# Side-chain swaps in a minibinder against an Elysia SCP domain

Target, from an SCP domain-containing protein of Elysia: MEDVRQQTLKTHNILRAKHGVAPLKLSDDLNVYAQSWSDTLLKNEVIKHSECMLNGSRIGENIAYRVSHQPQDLTGQEAVMHWYEEMKDHDFESEDFDPKTAHFAQVVWKGTQELGVGKSKSLDNRKSFIVCNYRPPGNLLGQIINNVSRAQ

Starting minibinder, 90 residues: DADYWIKLTIKGKNGKEYTYYLLVDDDGEVVYAYAKDPDNPSPDFSEFIRKLRKHPDDDDDDDDDFDVLAAINAALDALGFELSKFFVLR

Predicted starting complex, target first:
């Protein structure tokens, strides 16, 4: 688990640096939250957001899920890169929420400071969830242009 | 009311990837879907989406038990696609 958390953090911070935004840091309570949700998603075989509330405050959430015919691991780097690839469709001049690019917006959100990472996988390694939680949350309406900058 | 979006990427037998956006309501039903590239959608995906929207619920109405993920996986298995990745939005 520590290896996937550090890899996921590193990938975020490489990409955030390309956008001129400060690095995230891992937080223990967010790690526990994300792990618990990833376990719940796998146990119940569902995909949906958590309540996105921790200690009375809202948090952000990105979820990646892979199912494959052959055993295949889902890495933190892969999850983050797939979220980040939405950038090509992002309109940096719009304040409108865009579900097609909202994962990318969260990855590079200037106001976000902390990251939690959880991962679960089936015994046959054909199903994997990665959950990332963010504090403060991104994708706040009216704040998108100020928090999501172009790559430099 | 819409509850969340699913970004679904599937990989066809020829290795091509297709990306779709699914809007899921608070009852767990897909109420809107579209292809990222509308000029080149997978033909099988249109039938797949029709099945999701018309999924007969012969069981109880309990939304906690509806599982769009299980329905997606079953339909993709029947069509011979491997689900590569998908992401859930808020």
């Amino acid at each position: 688990m520590e290896d996937v958390r550090q890899q996921t953090l590193k990938t975020h911070n490489i990409l955030r640096a390309k956008h001129g935004v400060a690095p995230l840091k891992l937080s223990d309570d967010l790690n526990v939250y994300a792990q618990s949700w990833s376990d719940t998603l796998l146990k119940n075989e569902v995909i949906k957001h958590s309540e996105c509330m921790l200690n009375g405050s809202r948090i952000g959430e990105n979820i990646a899920y892979r199912v494959s015919h052959q055993p295949q691991d889902l890495t933190g780097q892969e999850a983050v890169m797939h979220w980040y690839e939405e950038m090509k469709d992002h309109d940096f001049e719009s304040e409108d929420f865009d579900p097609k690019t909202a994962h990318f917006a969260q990855v590079v959100w200037k106001g976000t400071q902390e990251l939690g990472v959880g991962k679960s996988k089936s015994l046959d390694n054909r199903k994997s969830f990665i959950v990332c939680n963010y504090r403060p949350p991104g994708n706040l309406l009216g704040q998108i242009i100020n928090n999501v900058s172009r790559a430099q | 009311d819409a509850d969340y979006w699913i970004k679904l990427t599937i990989k066809g037998k020829n290795g091509k990837e297709y990306t779709y956006y699914l809007l899921v309501d608070d009852d767990g039903e897909v109420v809107y879907a579209y292809a990222k590239d509308p000029d080149n959608p997978s033909p099988d995906f249109s039938e797949f989406i029709r099945k999701l929207r018309k999924h007969p619920d012969d069981d109880d109405d309990d939304d906690d038990d509806f599982d769009v993920l299980a329905a997606i996986n079953a339909a993709l298995d029947a069509l011979g696609f491997e689900l590569s990745k998908f992401f859930v939005l808020r």

The target site spans a strand from E61 to S68, a helical face including H82, W83 and E86, and loops around I47 and P99. The starting binder is the first baseline and cannot be placed reliably on the target. All structures and binding changes here are computed, and none is confirmed by measurement.

## Step 1: Y34F, L89Y

Logged Y34F and L89Y. Predicted affinity for the target: worsened. The binder loses a hydroxyl in strand 3 and gains an aromatic ring in strand 4. Neither version docks convincingly, so contacts offer no explanation.

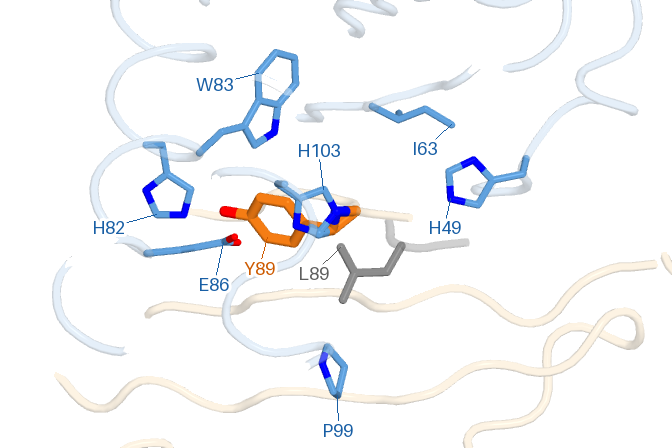
L89Y with target H82, W83 and E86; close-ups show old side chains in gray, new ones in orange and target residues in blue. Here and below, any dashes link polar atoms that lie close in one sampled model; only those that persist from model to model count as bonds in the text.

## Step 2: K7A, F86Y

K7A with F86Y is predicted to make the design a looser binder than the baseline. Strand 1 loses a positive charge and strand 4 gains a hydroxyl. Placement stays uncertain, leaving the cause open.

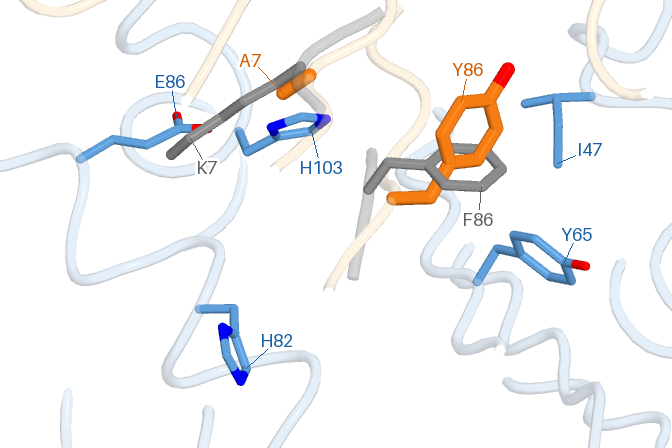
F86Y and K7A with target Y65, H82 and E86.

## Step 3: L83I, F86W, F87D

The L83I, F86W, F87D variant is predicted to bind less tightly than the baseline. Beside a conservative loop swap, one ring in strand 4 grows and the next becomes an acid. There is still no dependable interface to interpret.

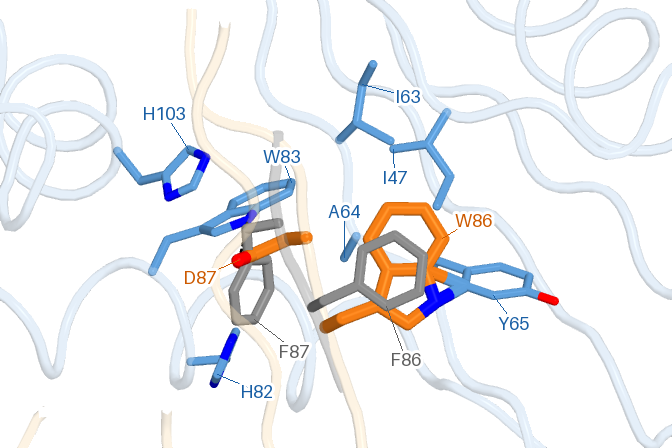
F87D and F86W with target A64, Y65 and H82.

## Step 4: I6K, N73Y

I6K and N73Y — predicted call: worse. Strand 1 trades a hydrophobic residue for a charge, and helix 2 an amide for a ring. The complex remains unresolved, and the baseline stands.

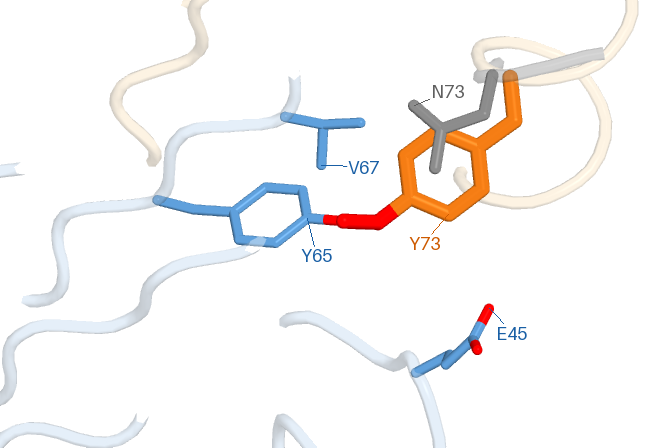
N73Y with target E45, Y65 and V67.

## Step 5: E82D, K85D

Logged E82D and K85D. Predicted affinity: greatly improved. A well-defined complex appears, with binder strand 4 pairing along the target strand. Binder D85 forms a salt bridge with target R66 and rests against target S68, while binder D82, in a loop, makes no lasting contact. Lysine may have been repelled by that arginine, though the charge reversal is not tested alone. Both swaps enter the baseline.

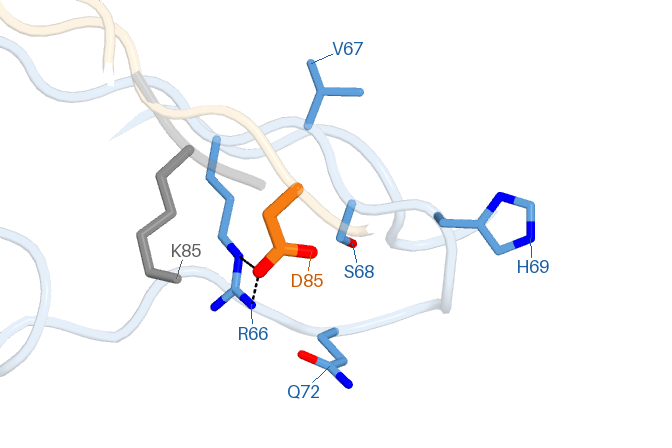
K85D with target R66, V67 and S68, the old binder overlaid on the new pose.

## Step 6: W5I, D67H, L89Q

W5I, D67H and L89Q together are expected to leave binding neither tighter nor looser. Binder positions 5 and 67 keep touching target P99 and V46, respectively. Binder L89 lies against target A64, H82 and W83; glutamine keeps only W83 but adds a hydrogen bond to target E86. Binder L69 also reaches target E45. Gains may offset lost packing, and the baseline is unchanged.

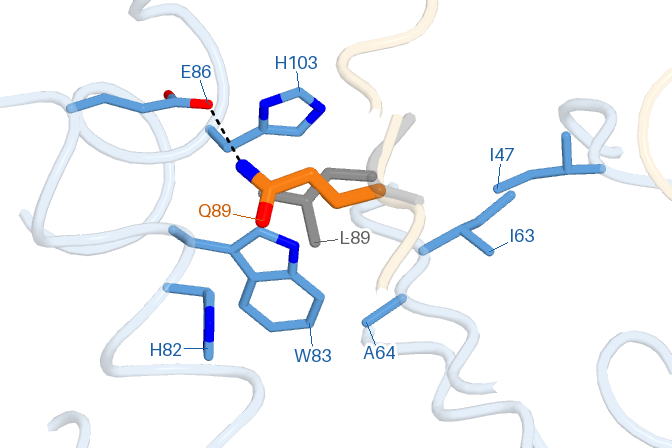
L89Q with target A64, H82, W83 and E86.

## Step 7: W5F, L69Q, D85G

The W5F, L69Q, D85G variant is expected to bind far less tightly than the baseline. It no longer docks reliably. Binder L69, in helix 2, covers target V46, I47 and Y65, a hydrophobic patch probably ill suited to glutamine. Glycine removes the salt bridge to target R66, and W5F shrinks the ring at target P99. Their separate effects are unknown.

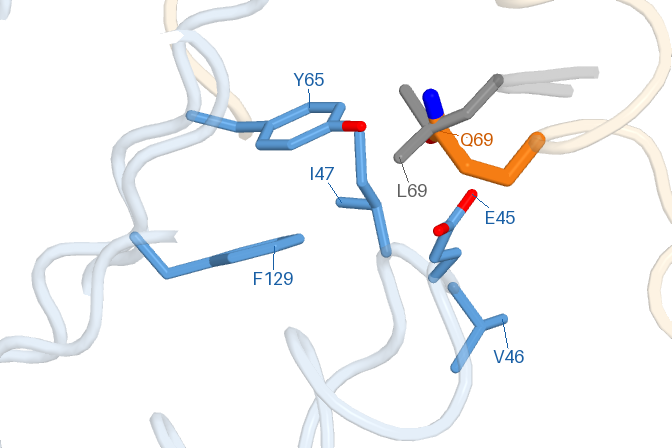
L69Q with target V46, I47 and Y65.

## Step 8: D85L, R90V

D85L and R90V — predicted call: worse. Binder L85 only grazes target R66 and V67, with no salt bridge. Binder R90 lies along target I47, K48 and H49 and hydrogen-bonds to the I47 and I63 backbones; V90 keeps only a backbone bond to target H103.

The pose shifts. Binder Y4 and L69 reach target I47 and E45, respectively, but binder F87 leaves target R66. Weakening both ends of the paired strand plausibly outweighs the gains.

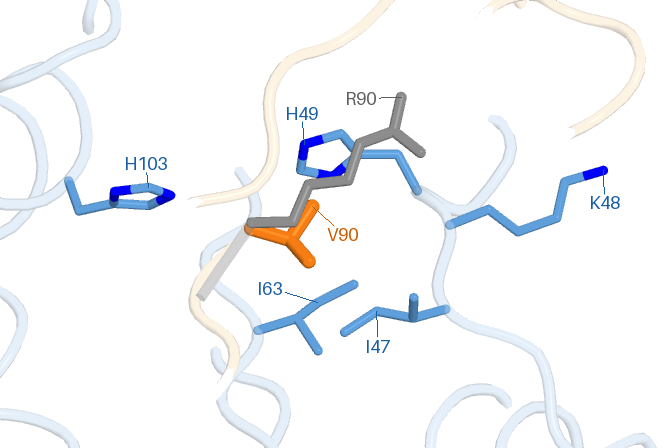
R90V with target I47, K48, H49 and H103.

## Step 9: F86Y, V88E

Logged F86Y and V88E. Predicted affinity: much worsened. The binder loses its defined placement. In the baseline, binder F86 and V88 pair backbones with target V67 and Y65, and the valine sits against target I47 and Y65. A charge on this hydrophobic face is probably costly, though the added hydroxyl may contribute.

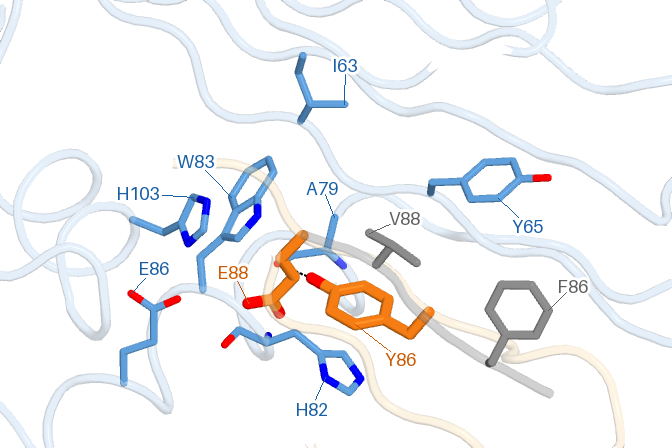
V88E and F86Y with target I63, Y65 and H82.

## Step 10: S84L, L89R

S84L with L89R is predicted to make the design a much looser binder than the baseline. No trustworthy complex remains. Binder S84 only brushes target V67, S68 and H69, while binder L89 nestles against target A64, H82 and W83. Glutamine is tolerated there in step 6, so arginine's length or charge is a likelier problem than polarity alone. S84L could also be responsible.

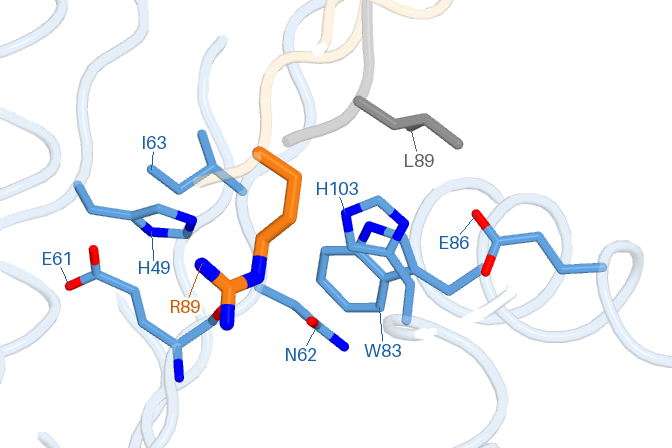
L89R with target I63, W83 and E86, the variant overlaid on the earlier pose.

## Step 11: K36Q, F87Q

The K36Q, F87Q variant is predicted to bind far less tightly than the baseline. Docking becomes uncertain. Binder K36, in a loop, forms a salt bridge with target D89, albeit near the like charge of target K88. Binder F87 lies against target R66, L74 and H82. The glutamines remove both the charge and the ring, and either loss could matter.

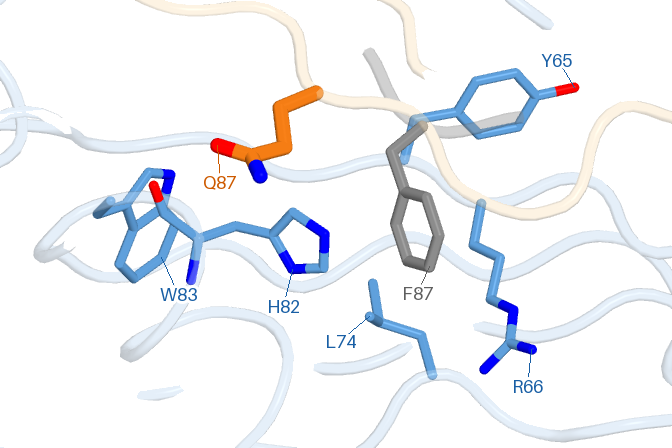
F87Q with target R66, L74 and H82, the variant overlaid on the earlier pose.

## Step 12: I6L, K7R, F87W

I6L, K7R and F87W — predicted call: better. Binder L6 reaches target I47, where isoleucine had no consistent contact. Binder K7 merely skims target H82 and E86, whereas R7 hydrogen-bonds to the H82 backbone and forms a salt bridge with E86. Binder W87 keeps phenylalanine's partners and adds target A64 and E78. Longer reach and a broader ring may both help, and all three swaps join the baseline.

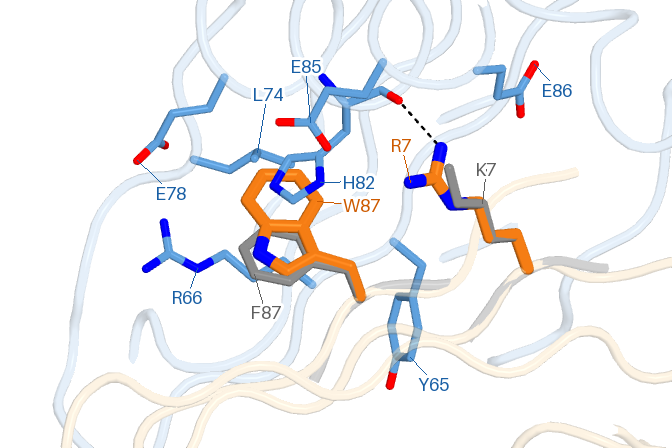
F87W and K7R with target R66, L74, E78, H82 and E86.

## Step 13: S84I, D85M

Logged S84I and D85M. Predicted affinity: sharply worsened. Binder S84's backbone bond to target H69 and binder D85's salt bridge to target R66 disappear, and the replacements make only glancing contacts. As the pose shifts, binder D77 and D82 hydrogen-bond to target H69, but binder F86 loses its backbone pairing with target V67. Disrupted strand pairing may explain the drop.

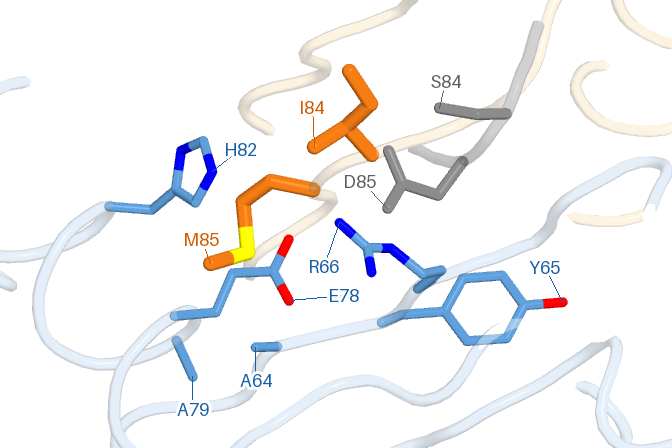
D85M and S84I with target A64, Y65 and R66, the old binder overlaid on the new pose.

## Step 14: W5L, L76I

W5L with L76I is expected to make the design a tighter binder than the baseline. Binder L5 keeps the contact with target P99 and adds K100, which binder Y34 releases. Position 76, in binder helix 2, stays clear of the target. Binder N73 now hydrogen-bonds to target Y65, and binder F86 settles against the same ring. A small repacking may be responsible, and both swaps are carried forward.

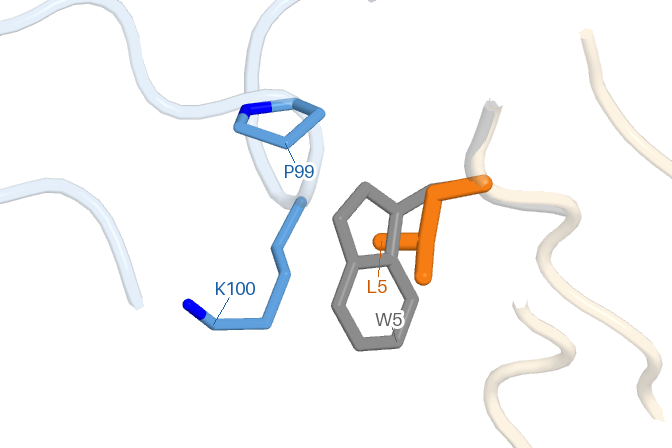
W5L with target P99 and K100.

## Step 15: D62E, V88Q, L89R

The D62E, V88Q, L89R variant is expected to bind far less tightly than the baseline. It has no reliable placement. Binder D62 is a loop residue without a stable target partner. The other swaps probably matter more, replacing hydrophobic side chains that face target I47 and Y65 on one side of the strand and A64, H82 and W83 on the other.

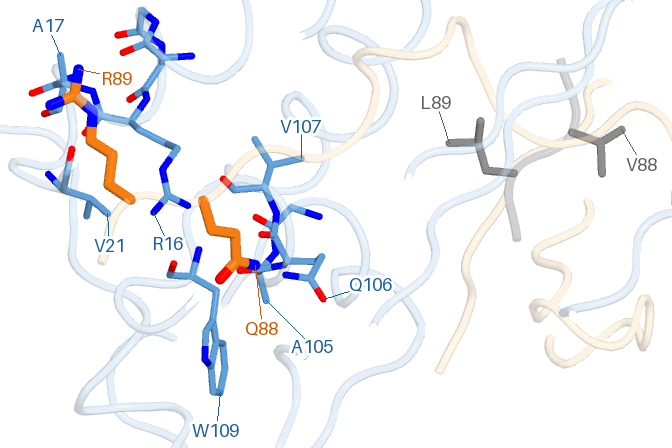
V88Q and L89R with target F104, A105 and Q106, the variant overlaid on the earlier pose.

## Step 16: V88Q, L89R

V88Q and L89R — predicted call: far worse. Docking is again unresolved, so D62E is not needed for the loss. The strand 4 pair suffices, presumably by spoiling the same hydrophobic contacts.

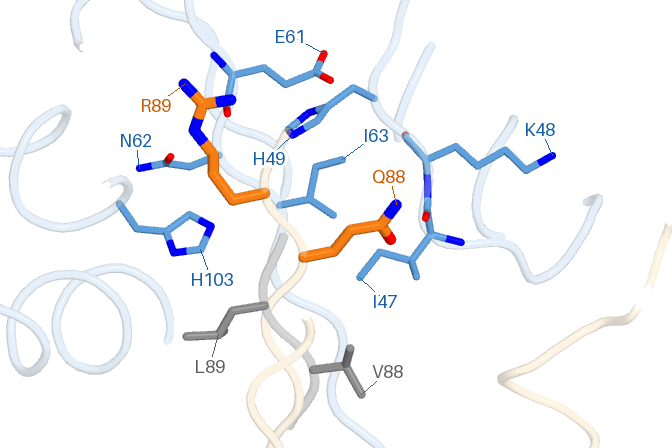
L89R and V88Q with target I47, H49 and I63, the variant overlaid on the earlier pose.

## Step 17: D85M, V88Q

Logged D85M and V88Q. Predicted affinity: much worsened. The binder adopts a different pose. Binder M85 leaves target R66 and takes over valine's place against target I47 and Y65, backbone pairing included. Binder Q88 moves to target A102 and H103. The strand appears to slip register, keeping a hydrophobic residue on that patch.

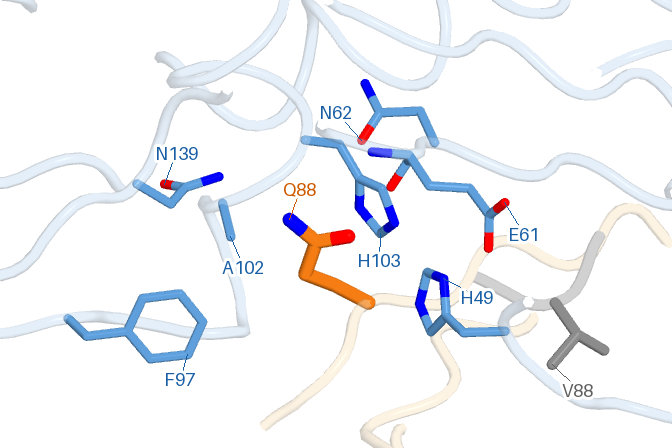
V88Q with target H49, A102 and H103, the old binder overlaid on the new pose.

## Step 18: F81Y, V88Q, L89R

F81Y, V88Q and L89R are predicted to make the design a far looser binder than the baseline. Binder F81 sits in a loop with no regular target contact. Adding a hydroxyl there does not restore the docking lost with the strand 4 pair.

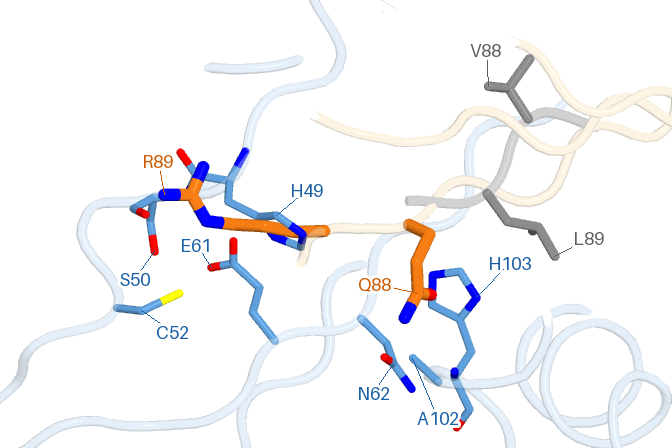
L89R and V88Q with target H49, E61 and H103, the variant overlaid on the earlier pose.

## What this target wants from a binder

The best design comes from step 14 and carries W5L, I6L, K7R, L76I, E82D, K85D and F87W. It has a well-defined modelled interface and is predicted to bind far better than the start.

Final sequence: DADYLLRLTIKGKNGKEYTYYLLVDDDGEVVYAYAKDPDNPSPDFSEFIRKLRKHPDDDDDDDDDFDVLAAINAAIDALGFDLSDFWVLR

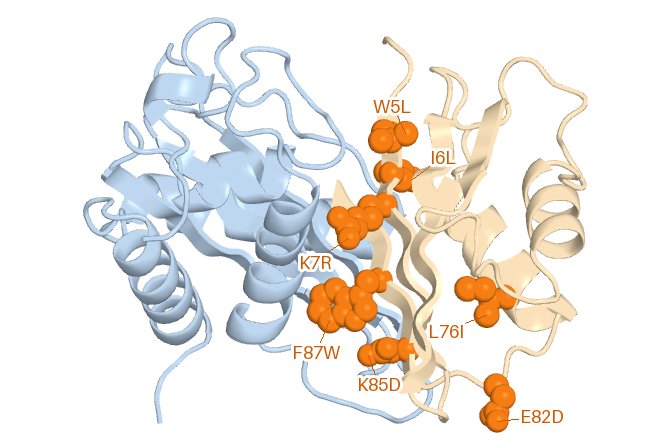
The final complex, with the target pale blue, the binder pale orange and side chains that differ from the start as orange spheres.

The predictions favor a binder strand, residues 84 to 90, paired backbone to backbone with the target between I63 and H69. On one face, they favor an acid at binder 85 for target R66, a broad aromatic at 87 for target L74 and H82, and leucine, or possibly glutamine, at 89 for target W83. On the other, binder F86 and V88, supported by L6 and L69, cover the hydrophobic surface around target I47, Y65 and V67. Binder R90 lies along target I47 to H49.

Around that strand, the models favor positive residues at binder 7 and 36 for target E86 and D89, and leucine at 5 for target P99 and K100. They disfavor removing the acid at 85, polar residues at 69, 87 or 88, bulky hydrophobics at 84 and arginine at 89. Because every swap comes in a group, each preference remains an inference.